# Nanobody design against the Vallitalea DUF1292 domain-containing protein

Target sequence: METIVFTFEETGEDVEFAILSSLEYEEETYLLAVEKDELELDDMTAYVLKAISLDGEDVIYEIVDDDDELLPVSEKLMDLVEDIDIDM

Starting nanobody, numbered sequentially along the chain: QVQLVESGGGSVQAGGSLRLSCAASGQTSSIATYGWFRQAPGKEREGVAALSRRLGSTYYADSVKGRFTVSLDNAKNTVYLQMNSLKPEDTALYYCAAISPIRIRGLRPESYDYWGQGTQVTVSA

Predicted starting complex, target first:
């Protein structure tokens, strides 16, 4: 399973995310991510991340916190989940 | 702050249907996940159904799959639990709950911050 380390801007805290799925939509890359430590639980904290390219070499991720931006991608991200048993 | 008020409970014979409502008020735009929970006398509170507003996903406990449906009316800030084919084992106090983060599955009561007072459902044989 692919993982990334995400740093929360507000606290500076690093969290390891497991990536459940990814989607290219309108030339943006979106990830559905969950906290790795929660993968074995009946309930997981999820985030939708958007990849932001910095001059073509580094990529940072931002949490998508806008319902209008989430609407076109959320169902597709959930449909693409392969590594865990999620019942839609 | 968010306030949740359940309604729609009552008594029904086995095989019947009820629809529970959960009216949410306050800072509801911050809520990403709603859940329905229940507690029968002498038992621990258990998850019944959860809905992620932001992902558009639902999840159900095995004991209610195919019989219960959770839904959300965003315009009214109201979450519903449609309960069909009710059994005496469904008798319990039903709670609505909410939390800001997106939750996948979402049947763990310890994860929820906001709770209603509950509405009683009684199913007689």
């Amino acid at each position: 399973m692919e993982t990334i380390v995400f740093t929360f801007e507000e606290t500076g805290e690093d969290v390891e995310f497991a990536i459940l799925s990814s989607l290219e939509y309108e030339e943006e890359t979106y990830l559905l991510a969950v906290e790795k430590d929660e993968l074995e639980l009946d309930d997981m904290t999820a985030y939708v991340l958007k990849a932001i390219s910095l001059d073509g070499e580094d990529v940072i991720y931002e949490i998508v916190d806008d319902d209008d931006e989430l609407l076109p991608v959320s169902e597709k991200l959930m449909d693409l989940v392969e590594d865990i048993d999620i019942d839609m | 702050q968010v306030q949740l008020v359940e309604s729609g409970g009552g008594s029904v014979q086995a095989g019947g249907s009820l629809r529970l409502s959960c009216a949410a008020s306050g800072q509801t735009s911050s809520i990403a996940t709603y859940g329905w929970f229940r507690q029968a006398p002498g038992k621990e509170r258990e998850g019944v159904a959860a809905l992620s507003r932001r992902l558009g996903s639902t999840y159900y406990a095995d004991s209610v799959k195919g019989r219960f449906t959770v839904s959300l009316d965003n315009a009214k800030n109201t979450v519903y639990l449609q309960m069909n084919s009710l059994k005496p084992e469904d008798t319990a106090l039903y709670y609505c709950a909410a939390i800001s983060p997106i939750r996948i599955r979402g049947l763990r009561p310890e994860s929820y911050d906001y709770w209603g007072q509950g509405t009683q459902v009684t199913v007689s044989a």

All structures and outcomes here are computed predictions, with no binding measured.

## CDR3 and the target stretch from Asp42 to Ala46

The first variant changes binder arginine 105 to glycine. The arginine lies against target Asp42 and hydrogen-bonds to the Asp85 backbone. Predicted binding worsens sharply relative to the starting template, with no reliable placement on the target. Glycine may both remove contacts and loosen the loop.

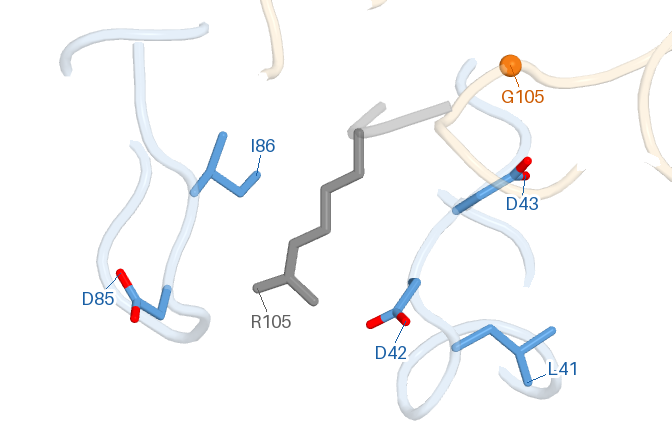
Arginine 105 (gray) to glycine (orange), overlaid on the template's pose near target Asp42 and Asp85 (blue). Only one of the repeated predictions is pictured each time, with dashes for its possible hydrogen bonds; the description keeps to bonds found in a majority of the models.

Next come isoleucine 102 to valine, arginine 103 to isoleucine and isoleucine 104 to methionine. The original isoleucines pair backbones with target Ala46 and Met44, while the arginine bonds to Asp43 and Thr45. The computed verdict is strongly detrimental. No dependable complex emerges, and no single change can be blamed.

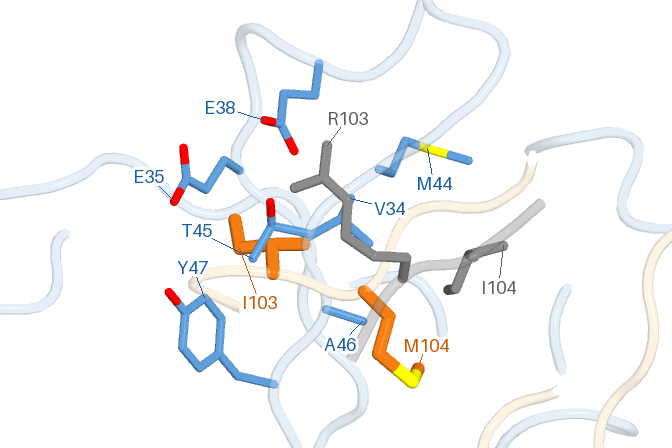
Arginine 103 to isoleucine and isoleucine 104 to methionine, overlaid near target Met44, Thr45 and Ala46.

Consider isoleucine 99 to aspartate, serine 100 to leucine and arginine 105 to glycine. Of these, only Arg105 steadily touches the target. The combination badly hurts predicted binding. The pose is uncertain, and the glycine alone could account for that.

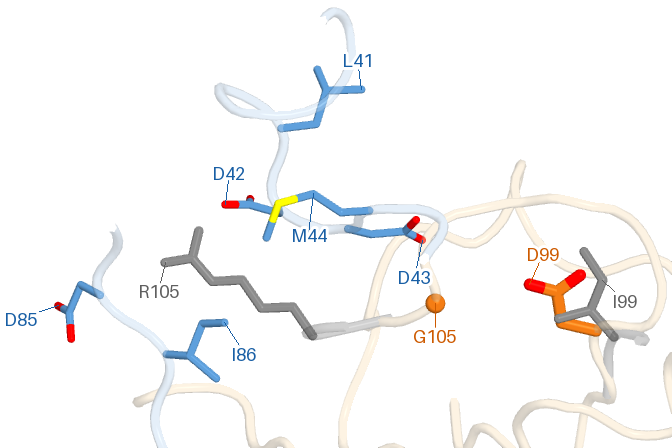
Arginine 105 to glycine and isoleucine 99 to aspartate, overlaid near target Asp42, Asp43 and Asp85.

Serine 111 to arginine replaces a hydrogen-bond partner of target Asp43. Binding is expected to fall far below the template's. No reliable pose forms; arginine may be too bulky here, despite the acidic surroundings.

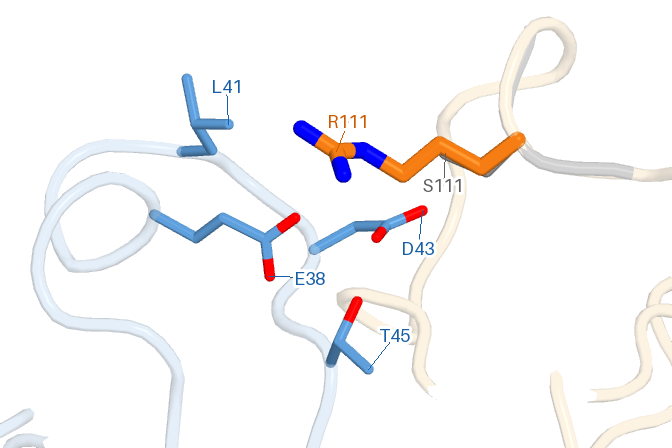
Serine 111 to arginine, overlaid near target Glu38 and Asp43.

Proline 101 to glutamine alters a residue that only grazes target Thr45. It is likely an improvement. Glutamine rests against Thr45, which may outweigh the loss of binder Arg105's bond to target Asp85. This variant becomes the template.

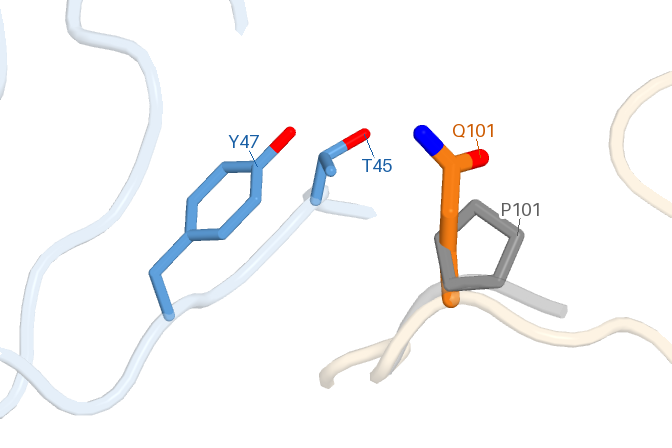
Proline 101 to glutamine beside target Thr45 and Tyr47.

## The CDR2 and CDR3 contact patches

Serine 57 to arginine comes with arginine 103 to methionine. The serine brushes target Met78; the old arginine salt-bridges Asp43 and hydrogen-bonds Thr45. Predicted binding improves, and both changes enter the template. Arg57 forms salt bridges with target Glu75 and Asp79, Met103 lies along target residues 43 to 45, and the backbones of binder Gly106 and Leu107 now bond to Asp43. Charge pairing, a better-seated CDR3 or both could be responsible.

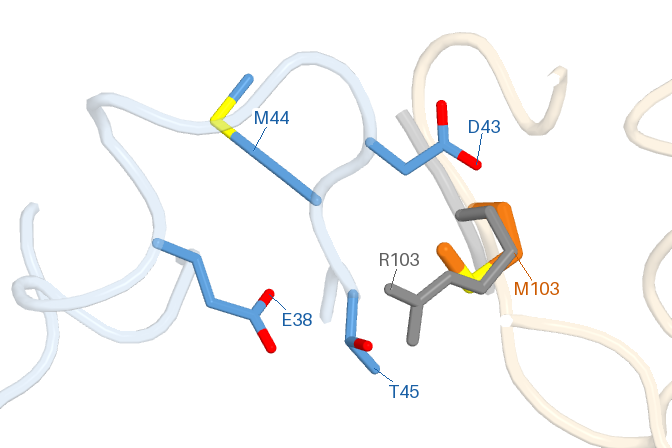
Arginine 103 to methionine beside target Asp43, Met44 and Thr45.

The next variant changes arginine 54 to histidine and isoleucine 104 to glutamine. Arg54 contacts target Asp67, Leu70 and Ser74, while Ile104 sits against Met44 and Ala46. The prediction is heavily unfavorable. There is no trustworthy pose, though a polar amide in a hydrophobic site is one plausible cause.

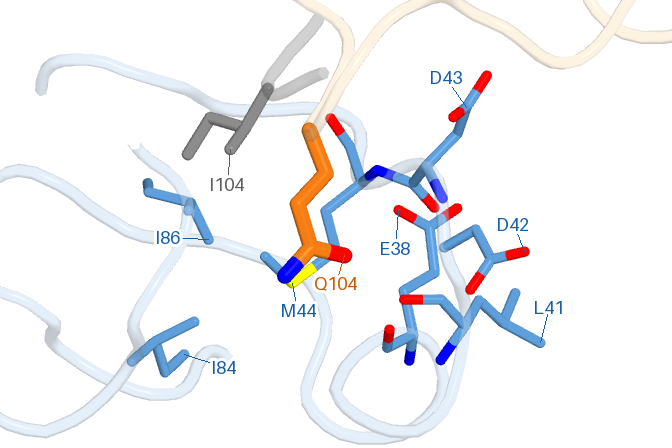
Isoleucine 104 to glutamine, overlaid near target Met44 and Ile86.

Take glycine 106 to aspartate, where the binder's backbone bonds to target Asp43. This greatly hurts modelled binding. The complex becomes uncertain, perhaps because the loop needs glycine's small size or flexibility; repulsion from Asp43 could add to the cost.

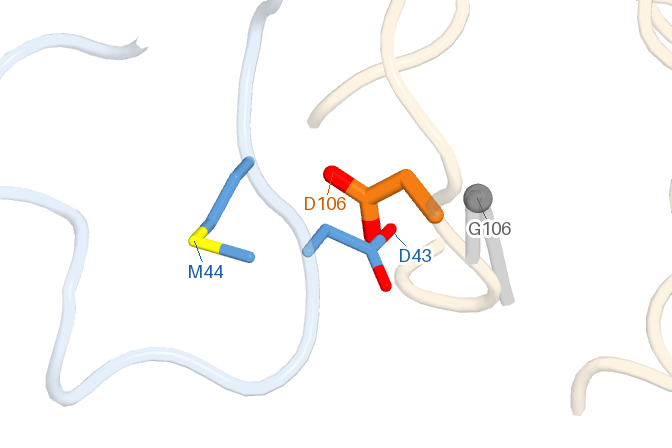
Glycine 106 to aspartate, overlaid near target Asp43 and Met44.

Leucine 55 to phenylalanine, glycine 56 to arginine and methionine 103 to arginine come together. The leucine touches target Met78, the glycine skims Glu75, and the methionine covers Asp43 to Thr45. Binding is expected to drop steeply. Phe55 reaches further, to target Leu32, Ala46 and Val48, and Arg103 regains its salt bridge, but binder Gly106 and Leu107 release Asp43. Those backbone bonds may depend on Met103.

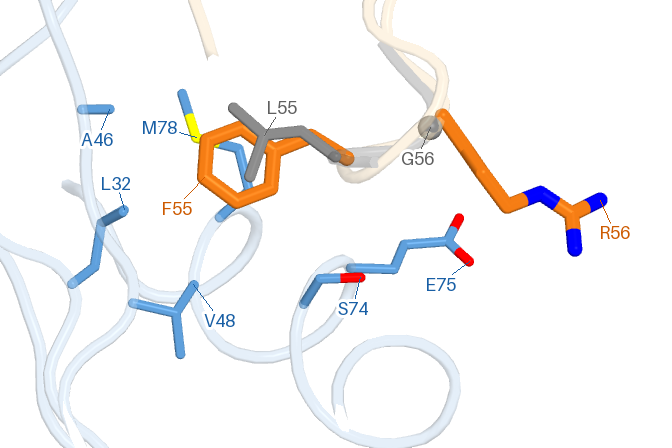
Leucine 55 to phenylalanine and glycine 56 to arginine near target Leu32, Glu75 and Met78.

Methionine 103 to glutamine, glycine 106 to arginine and serine 111 to histidine all replace residues touching target Asp43. The set is likely a major setback. No reliable arrangement is found, possibly because the aspartate's surroundings become crowded.

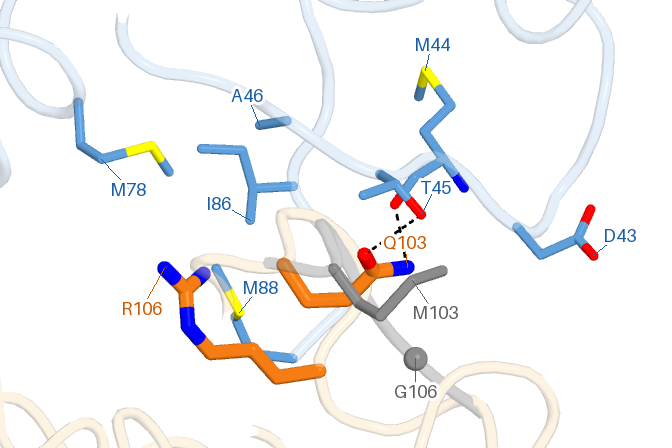
Methionine 103 to glutamine and glycine 106 to arginine with target Asp43, Met44 and Thr45.

Isoleucine 104 to valine shortens the side chain against target Met44 and Ala46. Predicted binding worsens. Valine keeps the backbone pairing and touches target Ile86 but loses Ala46, suggesting that isoleucine fills this hydrophobic site better. A new salt bridge from binder Arg105 to target Asp42 does not compensate.

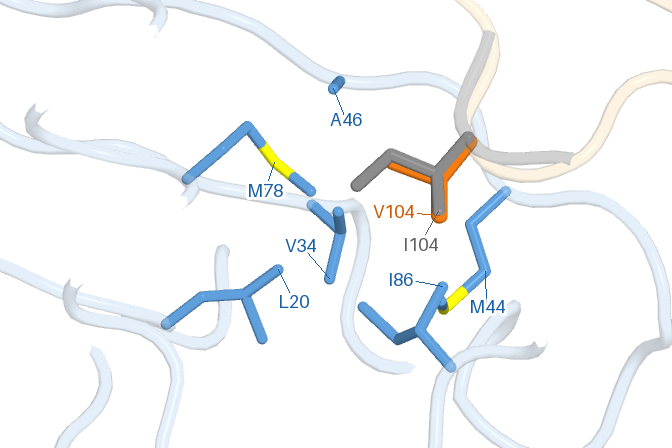
Isoleucine 104 to valine among target Met44, Ala46 and Ile86.

## CDR2 and the target's helical face

Arginine 54 to tyrosine replaces a residue that salt-bridges target Asp67, touches Leu70 and bonds through its backbone to Ser74. The computed verdict is beneficial, and the template takes the change. Tyrosine hydrogen-bonds to target Asp67, lies against Leu70 and Leu71, and makes a backbone bond with Glu75. Its ring and hydroxyl seem to suit this mixed hydrophobic and acidic surface.

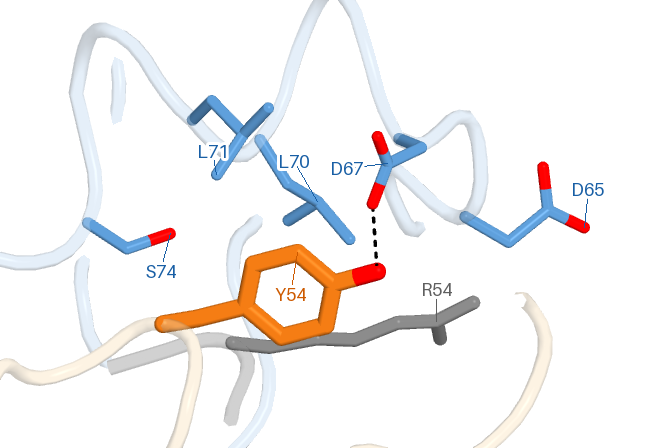
Arginine 54 to tyrosine beside target Asp67, Leu70 and Leu71.

Now consider tyrosine 59 to valine, at a position in faint contact with target Met78. It hurts predicted binding. Valine settles against target Met88, so the contacts do not explain the decline.

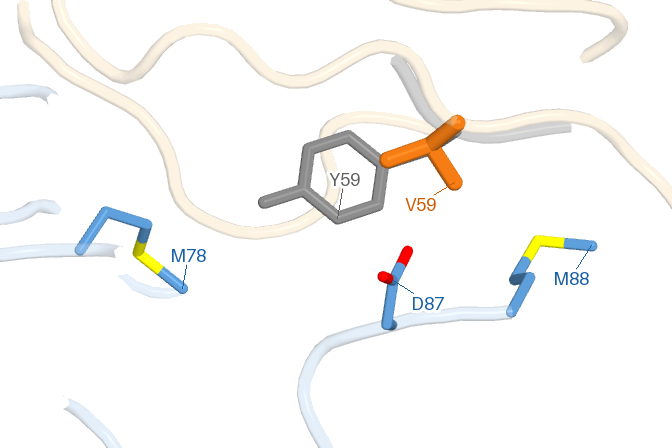
Tyrosine 59 to valine near target Met78 and Met88.

Leucine 55 to arginine is paired with arginine 105 to histidine. The leucine rests on target Ser74 and Met78, and the old arginine on Asp42. Binding is expected to decrease greatly. His105 stays on Asp42, but Arg55 shifts to target Glu75, which loses its backbone bond to binder Tyr54. Giving up hydrophobic contact with Met78 may contribute.

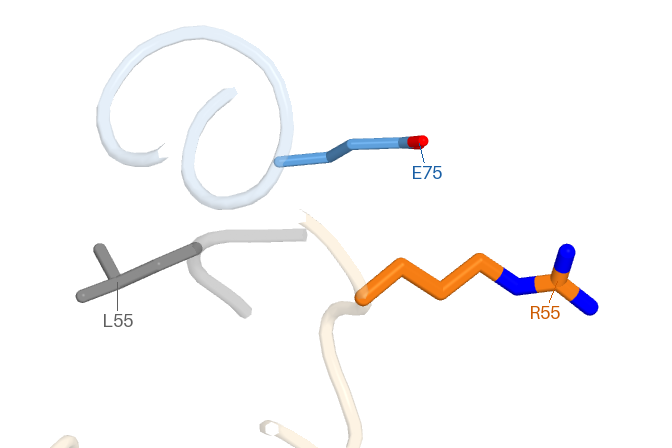
Leucine 55 to arginine near target Glu75, with the template overlaid on the variant's pose.

## CDR3 around the target's acidic loop

This variant changes glycine 56 to histidine, arginine 105 to tyrosine and glycine 106 to tyrosine. The originals respectively graze target Glu75, touch Asp42 and bond to Asp43. It is likely a severe setback. The pose is unresolved; rings may not fit where the glycines sit.

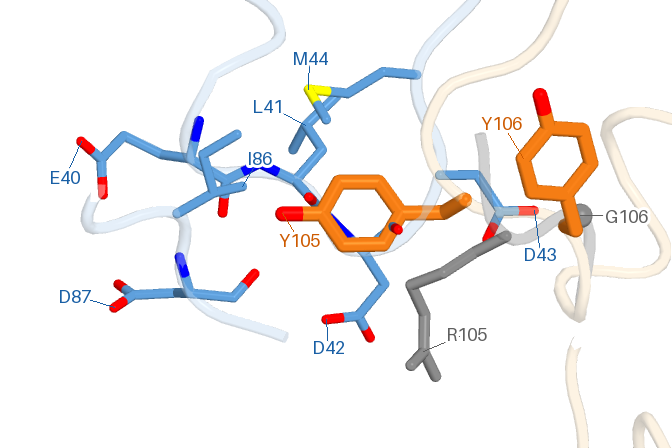
Arginine 105 to tyrosine and glycine 106 to tyrosine, overlaid near target Asp42 and Asp43.

Serine 100 to threonine affects a residue with no lasting target contact. Predicted binding holds. Threonine makes none either, probably explaining the indifference, and the template keeps serine.

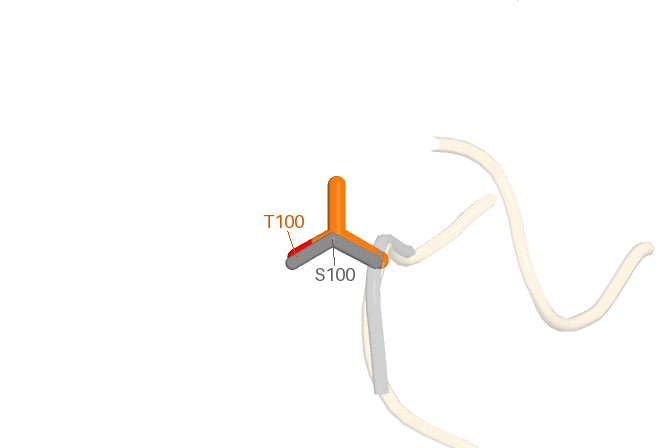
Serine 100 to threonine, with no target residue close enough to draw.

Next are isoleucine 99 to threonine, arginine 108 to asparagine and serine 111 to aspartate. Ile99 has no stable partner on the target, while the other two hydrogen-bond to its Asp43. The computed verdict is favorable, and all three join the template. Asn108 and Asp111 lose those bonds, but binder Gln101 gains one to target Thr45 and binder Arg105 comes against Asp43. The benefit may be indirect, through the loop's shape, and cannot be assigned to one change.

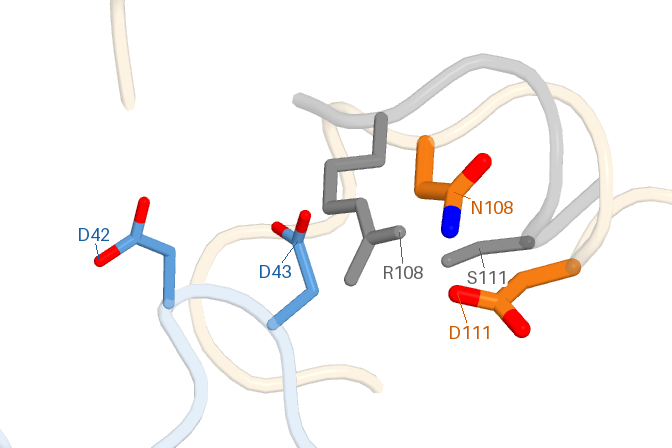
Arginine 108 to asparagine and serine 111 to aspartate near target Asp42 and Asp43.

Turn to glycine 106 to histidine, again at a backbone partner of target Asp43. It severely hurts predicted binding. As with aspartate, no reliable pose remains, which points to size or backbone geometry more than charge.

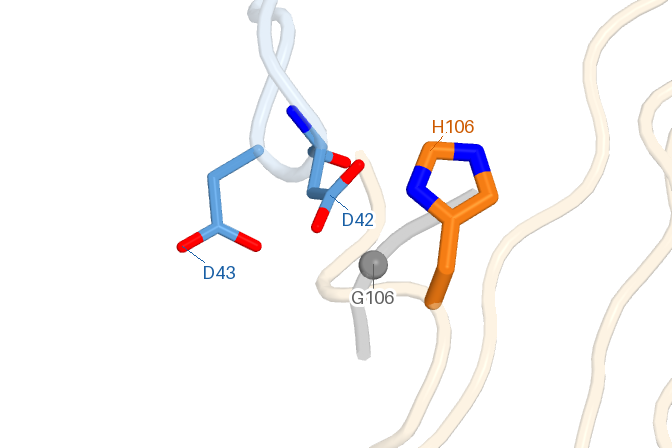
Glycine 106 to histidine near target Asp42 and Asp43.

Leucine 55 to phenylalanine accompanies arginine 105 to tryptophan and asparagine 108 to threonine. Leu55 touches target Ser74 and Met78, Arg105 salt-bridges target Asp43, and Asn108 rests against that aspartate. Binding is expected to decrease, so the template stays. Phe55 adds target Leu32 and Ala46, and Thr108 hydrogen-bonds to Asp43, but the lost salt bridge or the added bulk may cost more.

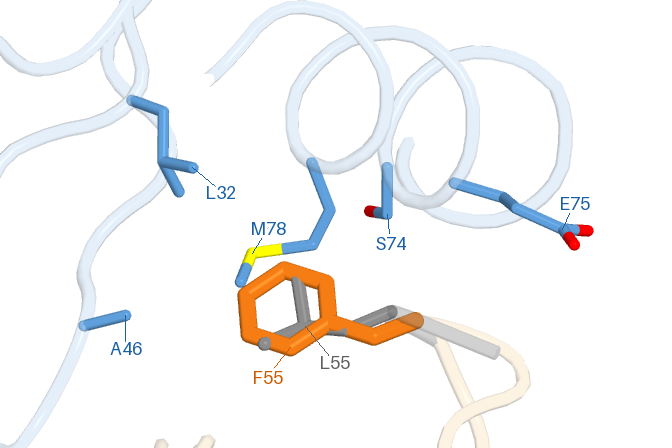
Leucine 55 to phenylalanine among target Leu32, Ala46, Ser74 and Met78.

## The whole interface

The best design, predicted to bind far better than the start, carries Tyr54, Arg57, Thr99, Gln101, Met103, Asn108 and Asp111.

Final sequence: QVQLVESGGGSVQAGGSLRLSCAASGQTSSIATYGWFRQAPGKEREGVAALSRYLGRTYYADSVKGRFTVSLDNAKNTVYLQMNSLKPEDTALYYCAATSQIMIRGLNPEDYDYWGQGTQVTVSA

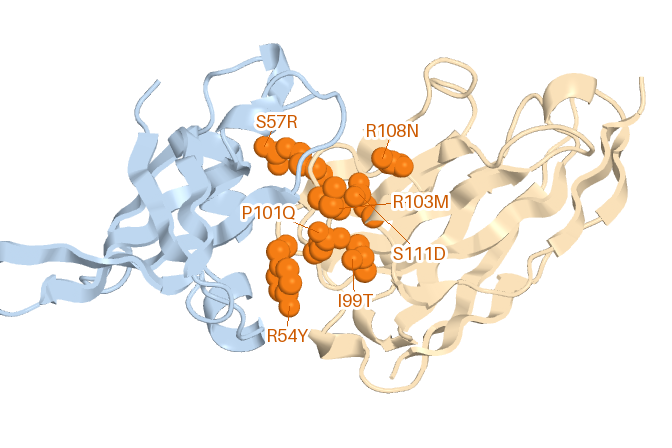
The final complex, with the target pale blue, the binder pale orange and changed side chains as orange spheres.

In CDR2, the predictions favor tyrosine at 54 against target Asp67, Leu70 and Leu71, leucine at 55 against Met78, and tyrosine over valine at 59. Arginines at 53 and 57 pair with the target's acidic residues, ultimately Asp67, Asp79 and Asp87.

In CDR3, they favor isoleucines at 102 and 104, backbone-paired with target Ala46 and Met44, with glutamine at 101 and methionine at 103 over Thr45. Target Asp43 is held by binder Arg105, Asn108 and the backbones of Gly106 and Leu107.

The predictions argue against replacing Gly106 or Arg105, shortening Ile104, or putting arginine at 111. Although the target is acidic, extra positive charge is not reliably favored, and neither is a larger side chain that simply touches more residues.